A nanobody against bacterial ribosomal protein bS16

The target was bS16, a protein of the small subunit of the bacterial ribosome. Its site combined exposed strands, a neighbouring loop and parts of two helices, with acidic, basic and hydrophobic side chains lying close together.

Target sequence: MVKIKLRRMGKKKEPSFRLIVIDGRKQPKSSYIESLGYYNPRSEKENLSVDMERLEYWLRNGAQPTESVKNLINKLKSKEVTQ

Starting nanobody: QVQLQESGGGLVQAGGSLRLSCAASGSIAGYSAMGWYRQAPGKEREFVAGITSSGRTDYADSVKGRFTISRDNAKNTVYLQMNSLKPEDTAVYYCAVLRRFVNVNTGRVTYDVAYWGQGTQVTVSS

Co-folded model of the target and the binder:
């Protein structure tokens, strides 16, 4: 099963996250299928940058987002109204 | 491997129009956008316009209302219609294959460039 999750990156005092697509049947800590963006929670709020085209592609193809990713997706949908 | 071929550049009088085209060879399936940058002599390369496969567009403030970006997904080709040209539009214009990112908190859009074209010269005379 393909999942969409946040993977912790960066240093202990300065954590950052990568939004990734991963095969849940493989070793999840060693590799991922695709990176969709990055997230730095210490930068003024939830400073997440996401490739929406690739996120939408994977969701259409049945990838399962984690709860934290679902919350981020909902925030992105409210921000897509640009005009 | 992706190769980009620009066309449509040239010399034009101020107030005139040009249409740039750029076709991508090879697969761009993993990339969310195509677009145009430009570089005038002595200046840094700057973003001009971008368009996603779903049709979302972004423009630099300096070209809004004068330039229109479009794409033909079947041909992997991007176009830039440039109207009301000014001498300050004189630059080498570069086609690019891009990833488009949206910041969740601010809505700010950024582009990462995966591939660059070789560039086409646009010269606007007064």
């Amino acid at each position: 099963m393909v999942k969409i999750k946040l993977r912790r990156m960066g240093k202990k005092k300065e954590p950052s996250f990568r939004l990734i697509v991963i095969d849940g049947r493989k070793q999840p800590k060693s590799s991922y299928i695709e990176s969709l963006g990055y997230y730095n929670p210490r930068s003024e709020k939830e400073n997440l940058s996401v490739d929406m085209e690739r996120l939408e592609y994977w969701l259409r193809n049945g990838a399962q987002p984690t709860e934290s990713v679902k919350n981020l997706i909902n925030k992105l949908k409210s921000k897509e109204v640009t005009q | 491997q992706v190769q980009l071929q620009e066309s449509g550049g040239g010399l034009v009088q101020a107030g005139g129009s040009l249409r740039l085209s750029c076709a991508a060879s090879g697969s761009i399936a993993g990339y969310s956008a195509m677009g145009w940058y430009r570089q005038a002599p002595g200046k840094e390369r700057e973003f001009v316009a971008g368009i996603t496969s779903s049709g979302r567009t972004d423009y630099a403030d300096s070209v809004k209302g004068r330039f229109t970006i479009s794409r033909d997904n079947a041909k992997n080709t991007v176009y830039l219609q440039m109207n009301s040209l000014k001498p300050e539009d004189t630059a080498v214009y570069y086609c690019a294959v891009l990833r488009r990112f949206v910041n969740v908190n601010t809505g700010r859009v950024t582009y990462d460039v995966a591939y660059w074209g070789q560039g086409t010269q646009v010269t606007v005379s007064s």

All structures and effects on binding were computed, not measured, and may be mistaken. Residues are numbered sequentially along each chain, not by an antibody scheme.

In the starting model, the nanobody's CDR3 lay along the target strand from Leu48 to Val50, while CDR1 and CDR2 faced the target's Asp51, Glu53 and Arg54. Each variant was built on the best design so far, the incumbent, and compared with it. Changed residues always belong to the binder, and the partners they touch to the target.

The first variant combined S54I and F101H. Ser54 in CDR2 had hydrogen-bonded to Glu53, and Phe101 in CDR3 had rested against Gly37, Ser49, Val50 and Asp51. The variant's predicted affinity sank far below the incumbent's, and no reliable pose emerged. Removing a hydroxyl and making the ring smaller and more polar could each have been responsible.

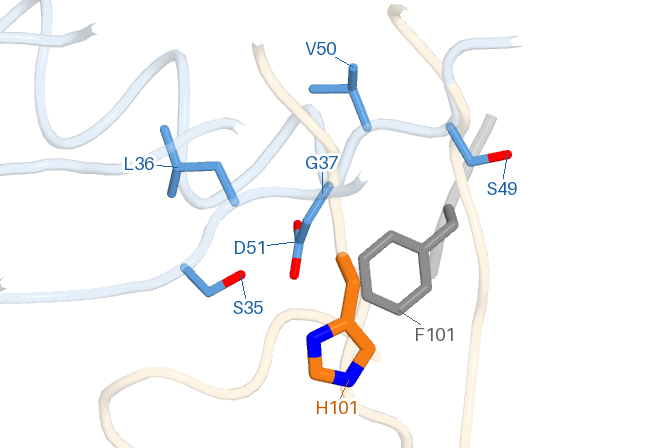
F101H overlaid on the incumbent's pose near the target's Gly37, Ser49, Val50 and Asp51, with the old side chain gray, the new one orange and target residues blue. The close-ups each come from a single predicted structure, whose polar contacts are dashed; the description keeps to bonds found in a majority of the models.

S54A was paired with R100F, replacing the same serine and a CDR3 arginine that had only grazed Val50, Asp51 and Met52. The likely effect was much weaker binding, with no dependable model of the complex. Alanine could not reproduce the hydroxyl's bond to Glu53, and phenylalanine removed a positive charge near an acidic surface, but their effects could not be separated.

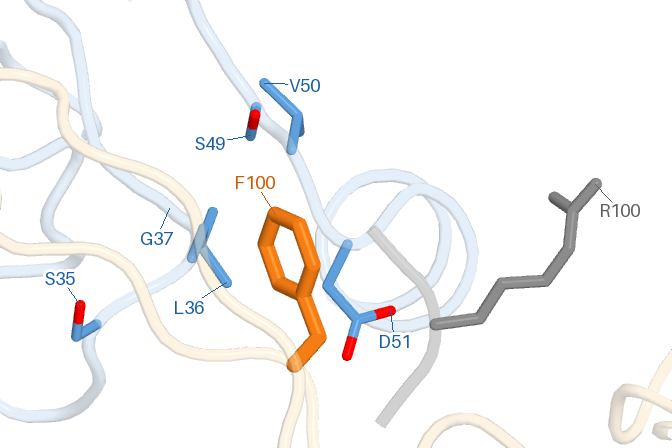
R100F overlaid on the incumbent's pose near the target's Ser49, Val50 and Asp51.

V104I lengthened a CDR3 valine that had paired backbones with Leu48 and packed against Leu48, Lys75 and Leu76. Checked by computation, it looked like a downgrade. Ile104 kept its packing on Leu48 and Lys75, but its backbone bonded to Asn47 instead. The binder's Arg100 gained a salt bridge to Glu80, while its Ser32 lost a bond to Asp51 and its Ser54 and Arg56 lost theirs to Glu53. A small addition of bulk had apparently unsettled distant polar contacts.

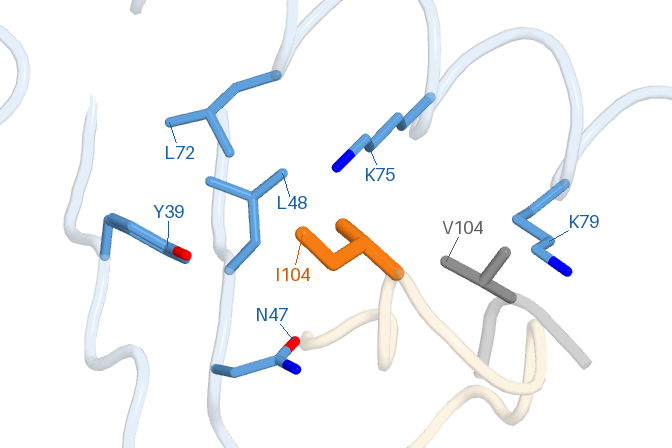
V104I among the target's Asn47, Leu48, Leu72 and Lys75, with the earlier binder overlaid on the variant's pose.

N103K replaced a CDR3 asparagine that had brushed Asn47, Leu48 and Ser49. The binder was now predicted to engage the target far less readily, and it could not be placed with confidence. The asparagine's slight contacts did not explain so large a loss.

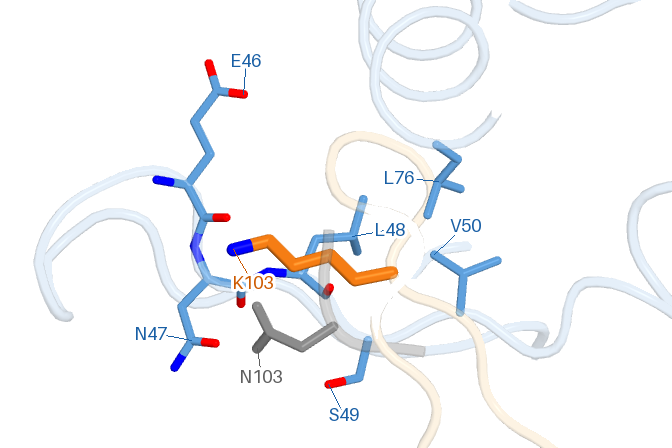
N103K overlaid on the incumbent's pose beside the target's Glu46, Asn47, Leu48 and Ser49.

F101L exchanged the ring lying over Gly37, Ser49, Val50 and Asp51 for a branched side chain. If this change were made, binding would probably be severely compromised. No trustworthy pose was found. Because leucine is also hydrophobic, the ring's size and flatness probably mattered: a glycine leaves the target's backbone exposed, and an aromatic face can cover it closely.

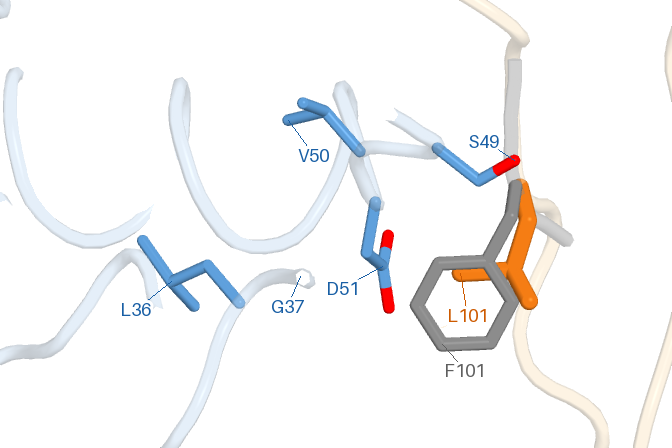
F101L beside the target's Gly37, Ser49, Val50 and Asp51.

R99H and V102I came together in CDR3. Arg99 had formed salt bridges with Glu34 and Asp51 and a hydrogen bond to the backbone of Ser35; Val102 had paired backbones with Val50 and leaned on Met52. The variant's affinity probably fell far below the incumbent's, and its position on the target was uncertain. Histidine, short and mostly neutral, seemed ill suited to bridging two carboxylates, although the larger isoleucine may also have contributed.

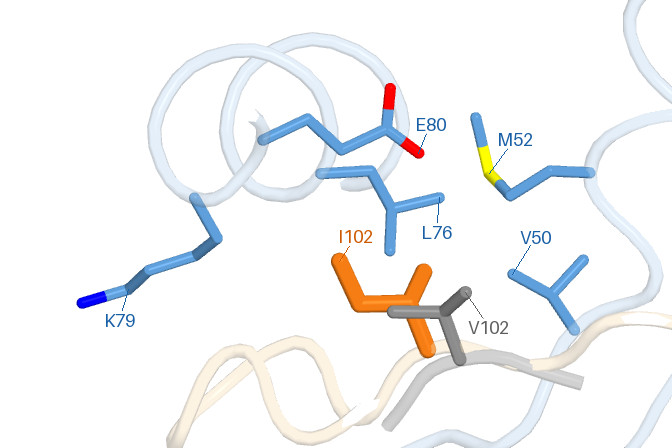
V102I near the target's Val50, Met52 and Leu76.

T52K and V104Y altered a CDR2 threonine that had packed against Glu53 and the valine lying against Leu48, Lys75 and Leu76. The expected effect was weaker binding. The pose shifted, leaving Lys52 with only a glancing contact to Gln83. Tyr104 kept the backbone pairing with Leu48 and reached Lys79 and Val81, and the binder's CDR1 found new packing on Arg54 and Tyr57. These gains apparently did not repay the bonds that the binder's Ser32, Ser54 and Arg56 lost to the target's Asp51 and Glu53.

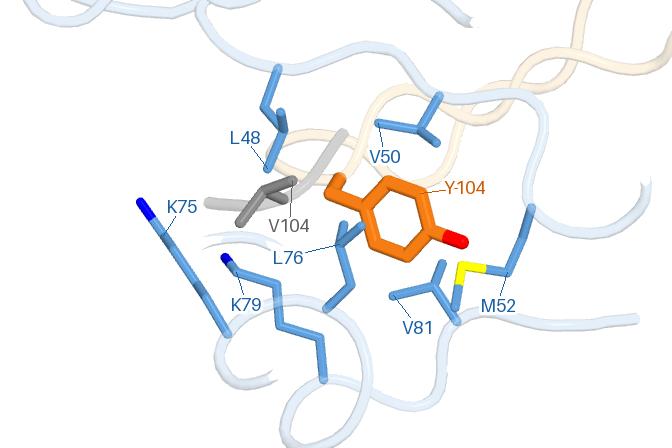
V104Y among the target's Leu48, Leu76, Lys79 and Val81.

S32K replaced the CDR1 serine that had hydrogen-bonded to Asp51 and touched Glu53. In the calculation it looked like a major downgrade, with no settled binding mode. Lysine complemented the nearby charges, but was probably too long for a place where a short hydroxyl already reached its partner.

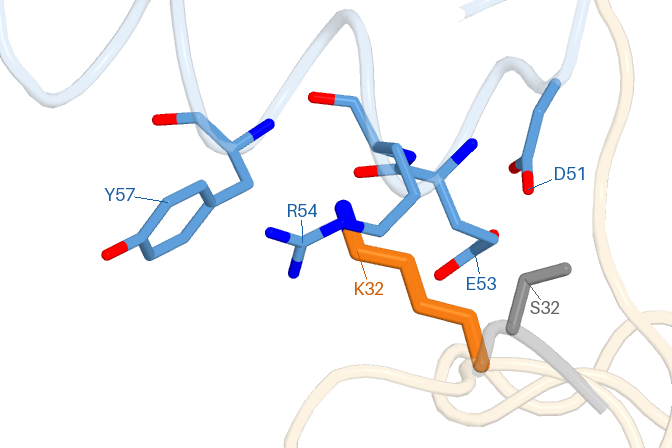
S32K overlaid on the incumbent's pose near the target's Asp51, Glu53 and Arg54.

R99L removed the arginine linking Glu34, Asp51 and the Ser35 backbone. The modelled binder now took to the target far less readily and had no convincing pose. Leucine offers neither charge nor side-chain hydrogen bonds, so this single change supported the view that the arginine's polar network was an anchor.

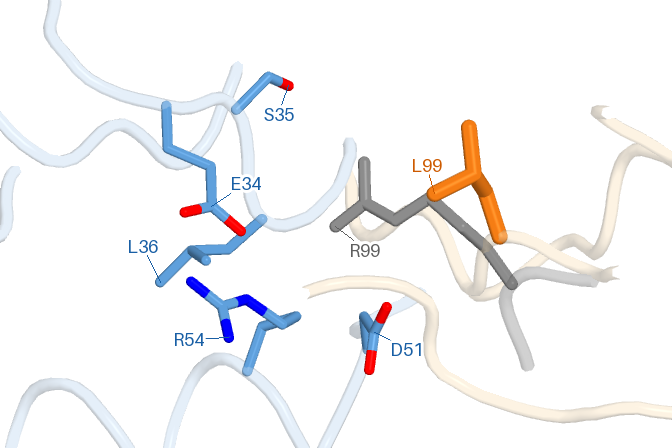
R99L overlaid on the incumbent's pose near the target's Glu34, Ser35 and Asp51.

T52S was combined with V104I, at the threonine touching Glu53 and the valine touching Leu48, Lys75 and Leu76. If both changes were made, binding would probably be improved, and the variant became the incumbent. Ser52 hydrogen-bonded to Glu53, and the binder's Ser54 added a backbone bond to the same glutamate, although its Arg56 lost the salt bridge there. Ile104 retained the pairing with Leu48 and extended its packing to Leu72. Since V104I alone had fared worse, the serine made the difference, perhaps because shedding a methyl group let CDR2 close around the carboxylate.

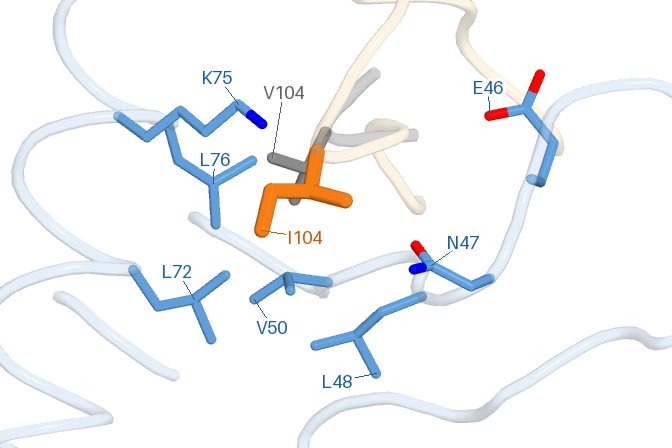
V104I among the target's Leu48, Leu72, Lys75 and Leu76.

On this background, R56E accompanied F101L. Arg56 in CDR2 had formed a salt bridge with Glu80, and Phe101 now touched Tyr38 as well as its earlier partners. Predicted affinity dropped far below the incumbent's, without a credible pose. Glutamate would be expected to repel this acidic region, but F101L had been damaging alone, so the cost of the charge reversal remained unknown.

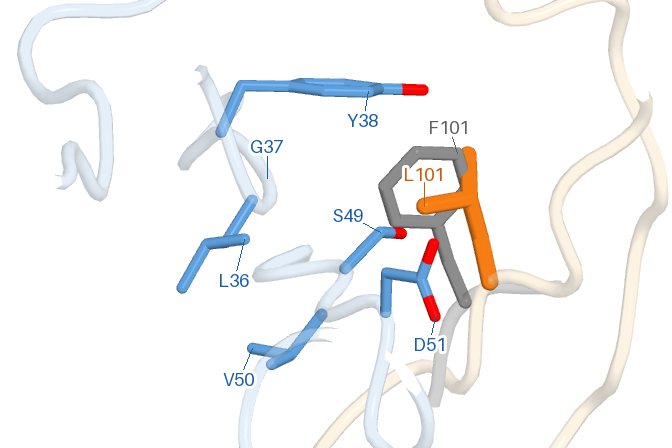
F101L beside the target's Gly37, Tyr38, Ser49, Val50 and Asp51.

G30S and R100H changed two lightly engaged residues, Gly30 of CDR1 near Glu34 and Arg54, and Arg100 near Val50, Asp51 and Met52. The likely effect was a great weakening of binding, and the complex could not be modelled reliably. The contacts offered little explanation, though either residue might have helped to shape its loop.

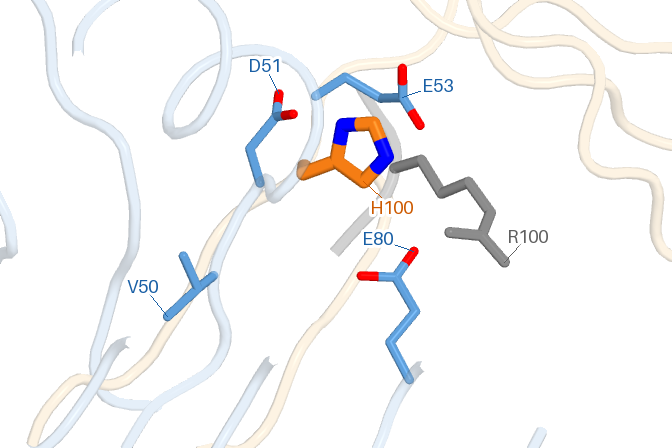
R100H overlaid on the incumbent's pose near the target's Val50, Asp51, Glu53 and Glu80.

G30F and F101N replaced the glycine skirting Glu34 and Arg54 and the ring covering Gly37 and its neighbours. By computation the pair was a severe downgrade, yielding no secure placement. A small polar amide was presumably a poor substitute for the ring, and the added bulk in CDR1 may have compounded the loss.

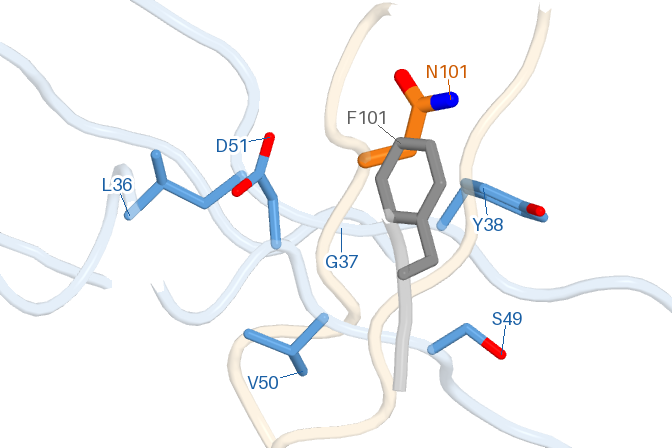
F101N overlaid on the incumbent's pose near the target's Gly37, Tyr38, Ser49 and Val50.

S32N and I104K altered the serine bonded to Asp51 and the isoleucine nestled among Leu48, Leu72, Lys75 and Leu76. The binder was now expected to bind far less readily, and its pose was unresolved. Lysine would have brought a charge among leucines and beside another lysine, while asparagine may have crowded Asp51; neither was tested alone.

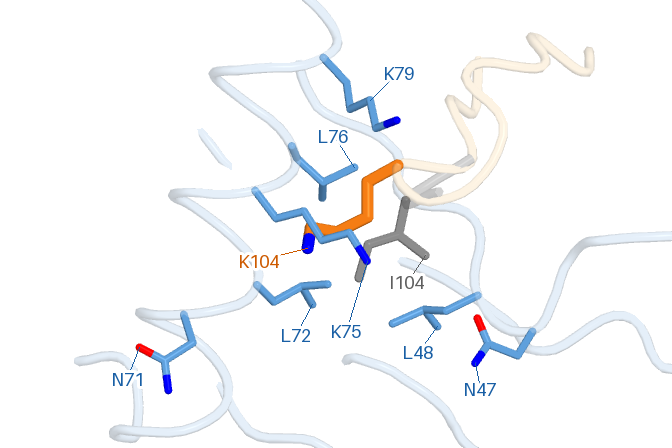
I104K overlaid on the incumbent's pose among the target's Leu48, Leu72, Lys75 and Leu76.

R100T changed only the arginine at the fringe of Val50, Asp51 and Met52. If it were made, binding would probably be badly impaired. No dependable pose appeared, as with phenylalanine and histidine at this position. Arg100 thus seemed more important than its direct contacts implied, possibly through attraction to the acidic surface or support of CDR3.

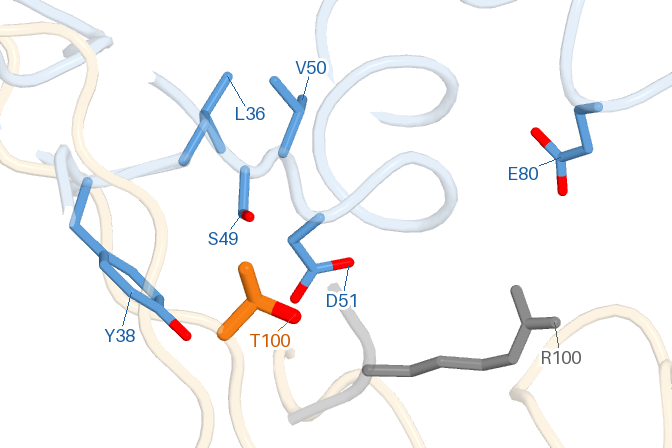
R100T overlaid on the incumbent's pose near the target's Val50, Asp51 and Glu80.

L98A and N105R both lay in CDR3. Leu98 had made no lasting target contact, whereas Asn105 had hydrogen-bonded to Asn47 and Lys75 and, through its backbone, to Lys79. The variant's affinity probably rose above the incumbent's, and it took over that role. Ala98 remained out of contact, while Arg105 bonded to the backbone of Glu44 and Lys45 and packed against Lys45 and Leu76. The binder's Arg56 switched its salt bridge from Glu80 to Glu53, and its Ile104 traded Lys75 for Val50 and Lys77. Arginine's reach to the target loop was a plausible cause, but an indirect effect of Ala98 could not be excluded.

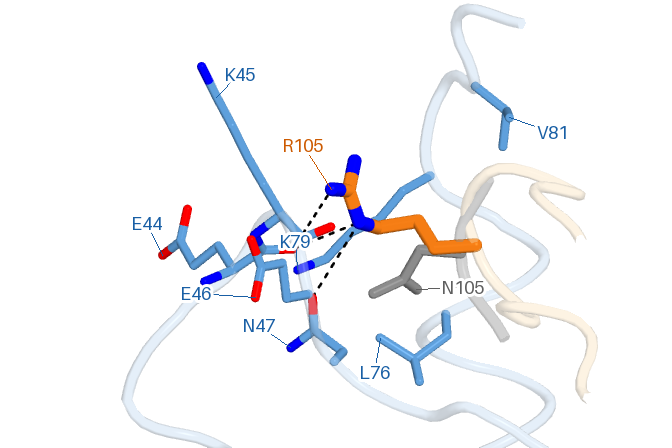
N105R near the target's Glu44, Lys45, Asn47 and Leu76, with the earlier binder overlaid on the variant's pose.

N103Y replaced the asparagine that now lay loosely along the target from Lys45 to Ser49. The predicted effect was stronger binding, and this variant became the incumbent. Tyr103 packed against Glu46 and Ser49. The binder's Thr106 and Arg108 also closed on Glu46, the threonine with a hydrogen bond. A broad, rigid ring apparently filled the space and steadied the tip of CDR3 in a way that flexible lysine had not in the starting design.

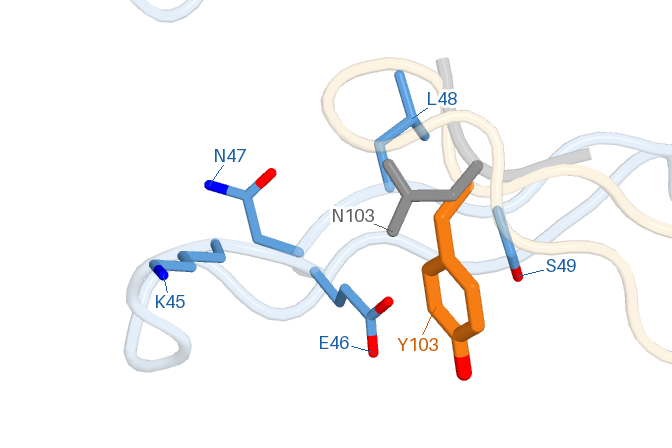
N103Y beside the target's Glu46, Asn47 and Ser49.

S54H and Y103L changed the serine bonded to Glu53 through both backbone and side chain, and the tyrosine resting on Glu46 and Ser49. Checked by computation, they looked like a downgrade. His54 preserved both bonds, while Leu103 touched Asn47 and Ser49 but not Glu46. The binder also lost the packing of Phe101 on Ser49 and the bonds from Arg105 to Glu44 and from Thr106 to Glu46. The losses clustered in CDR3, which suggested, without proving, that the missing ring was responsible.

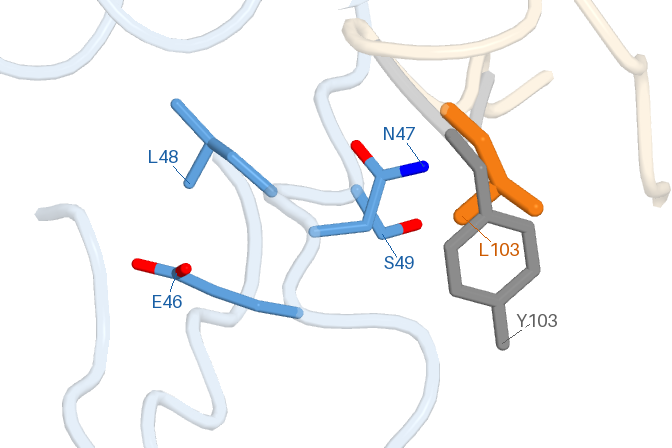
Y103L beside the target's Glu46, Asn47 and Ser49.

Y103R and T106W replaced the same tyrosine and the threonine that had packed against Lys45 and Glu46 and hydrogen-bonded to the latter. The binder was now predicted to bind far less readily. Arg103 formed a salt bridge with Glu46 and still touched Ser49, but Trp106 merely skimmed Gln83. The binder's Arg108 lost its packing on Glu46, its Phe101 on Ser49 and its Ile104 on Val50. The new ion pair, even with renewed contacts to Glu80 and Lys75 elsewhere, apparently could not replace a close fit.

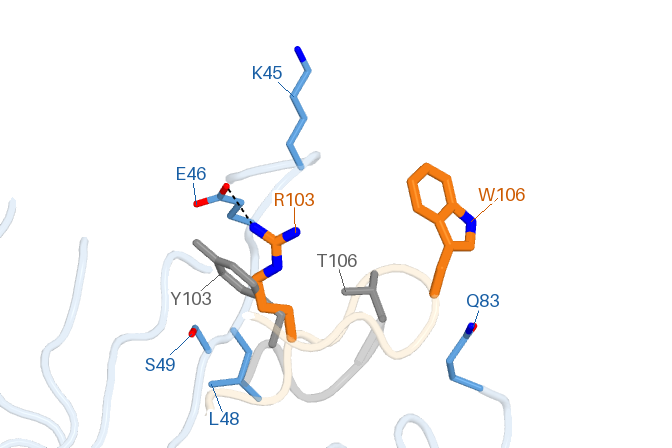
Y103R and T106W with the target's Lys45, Glu46, Ser49 and Gln83.

The best design overall was therefore the N103Y variant, carrying T52S, L98A, N103Y, V104I and N105R. It was predicted to bind far better than the starting nanobody, with a confidently modelled interface.

Final nanobody: QVQLQESGGGLVQAGGSLRLSCAASGSIAGYSAMGWYRQAPGKEREFVAGISSSGRTDYADSVKGRFTISRDNAKNTVYLQMNSLKPEDTAVYYCAVARRFVYIRTGRVTYDVAYWGQGTQVTVSS

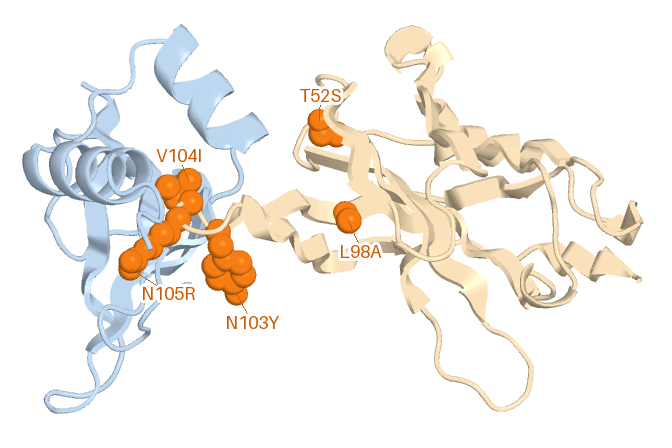
The whole final complex, with the target pale blue, the binder pale orange and the side chains that differ from the start as orange spheres.

On this target, the predictions favored a CDR3 whose backbone, at binder positions 102 and 104, paired with the target's Val50 and Leu48. Around that pairing they favored phenylalanine at 101 over the target's Gly37, tyrosine at 103 against its Glu46 and Ser49, and a moderately sized aliphatic residue at 104 among its leucines, with isoleucine succeeding only alongside Ser52. The best model held the target's loop from Glu44 to Glu46 with the binder's Arg105, Thr106 and Arg108.

For the acidic patch, the predictions favored arginine at binder position 99 to bridge Glu34 and Asp51, arginine retained at 100, and serines at 32 and 52 to bond to Asp51 and Glu53. The binder's Ser53, Ser54 and Arg56 completed the ring of partners around that glutamate. The predictions argued against giving up either CDR3 aromatic ring, against removing Arg99 or Arg100, and against adding a lysine or arginine simply because a carboxylate lay nearby.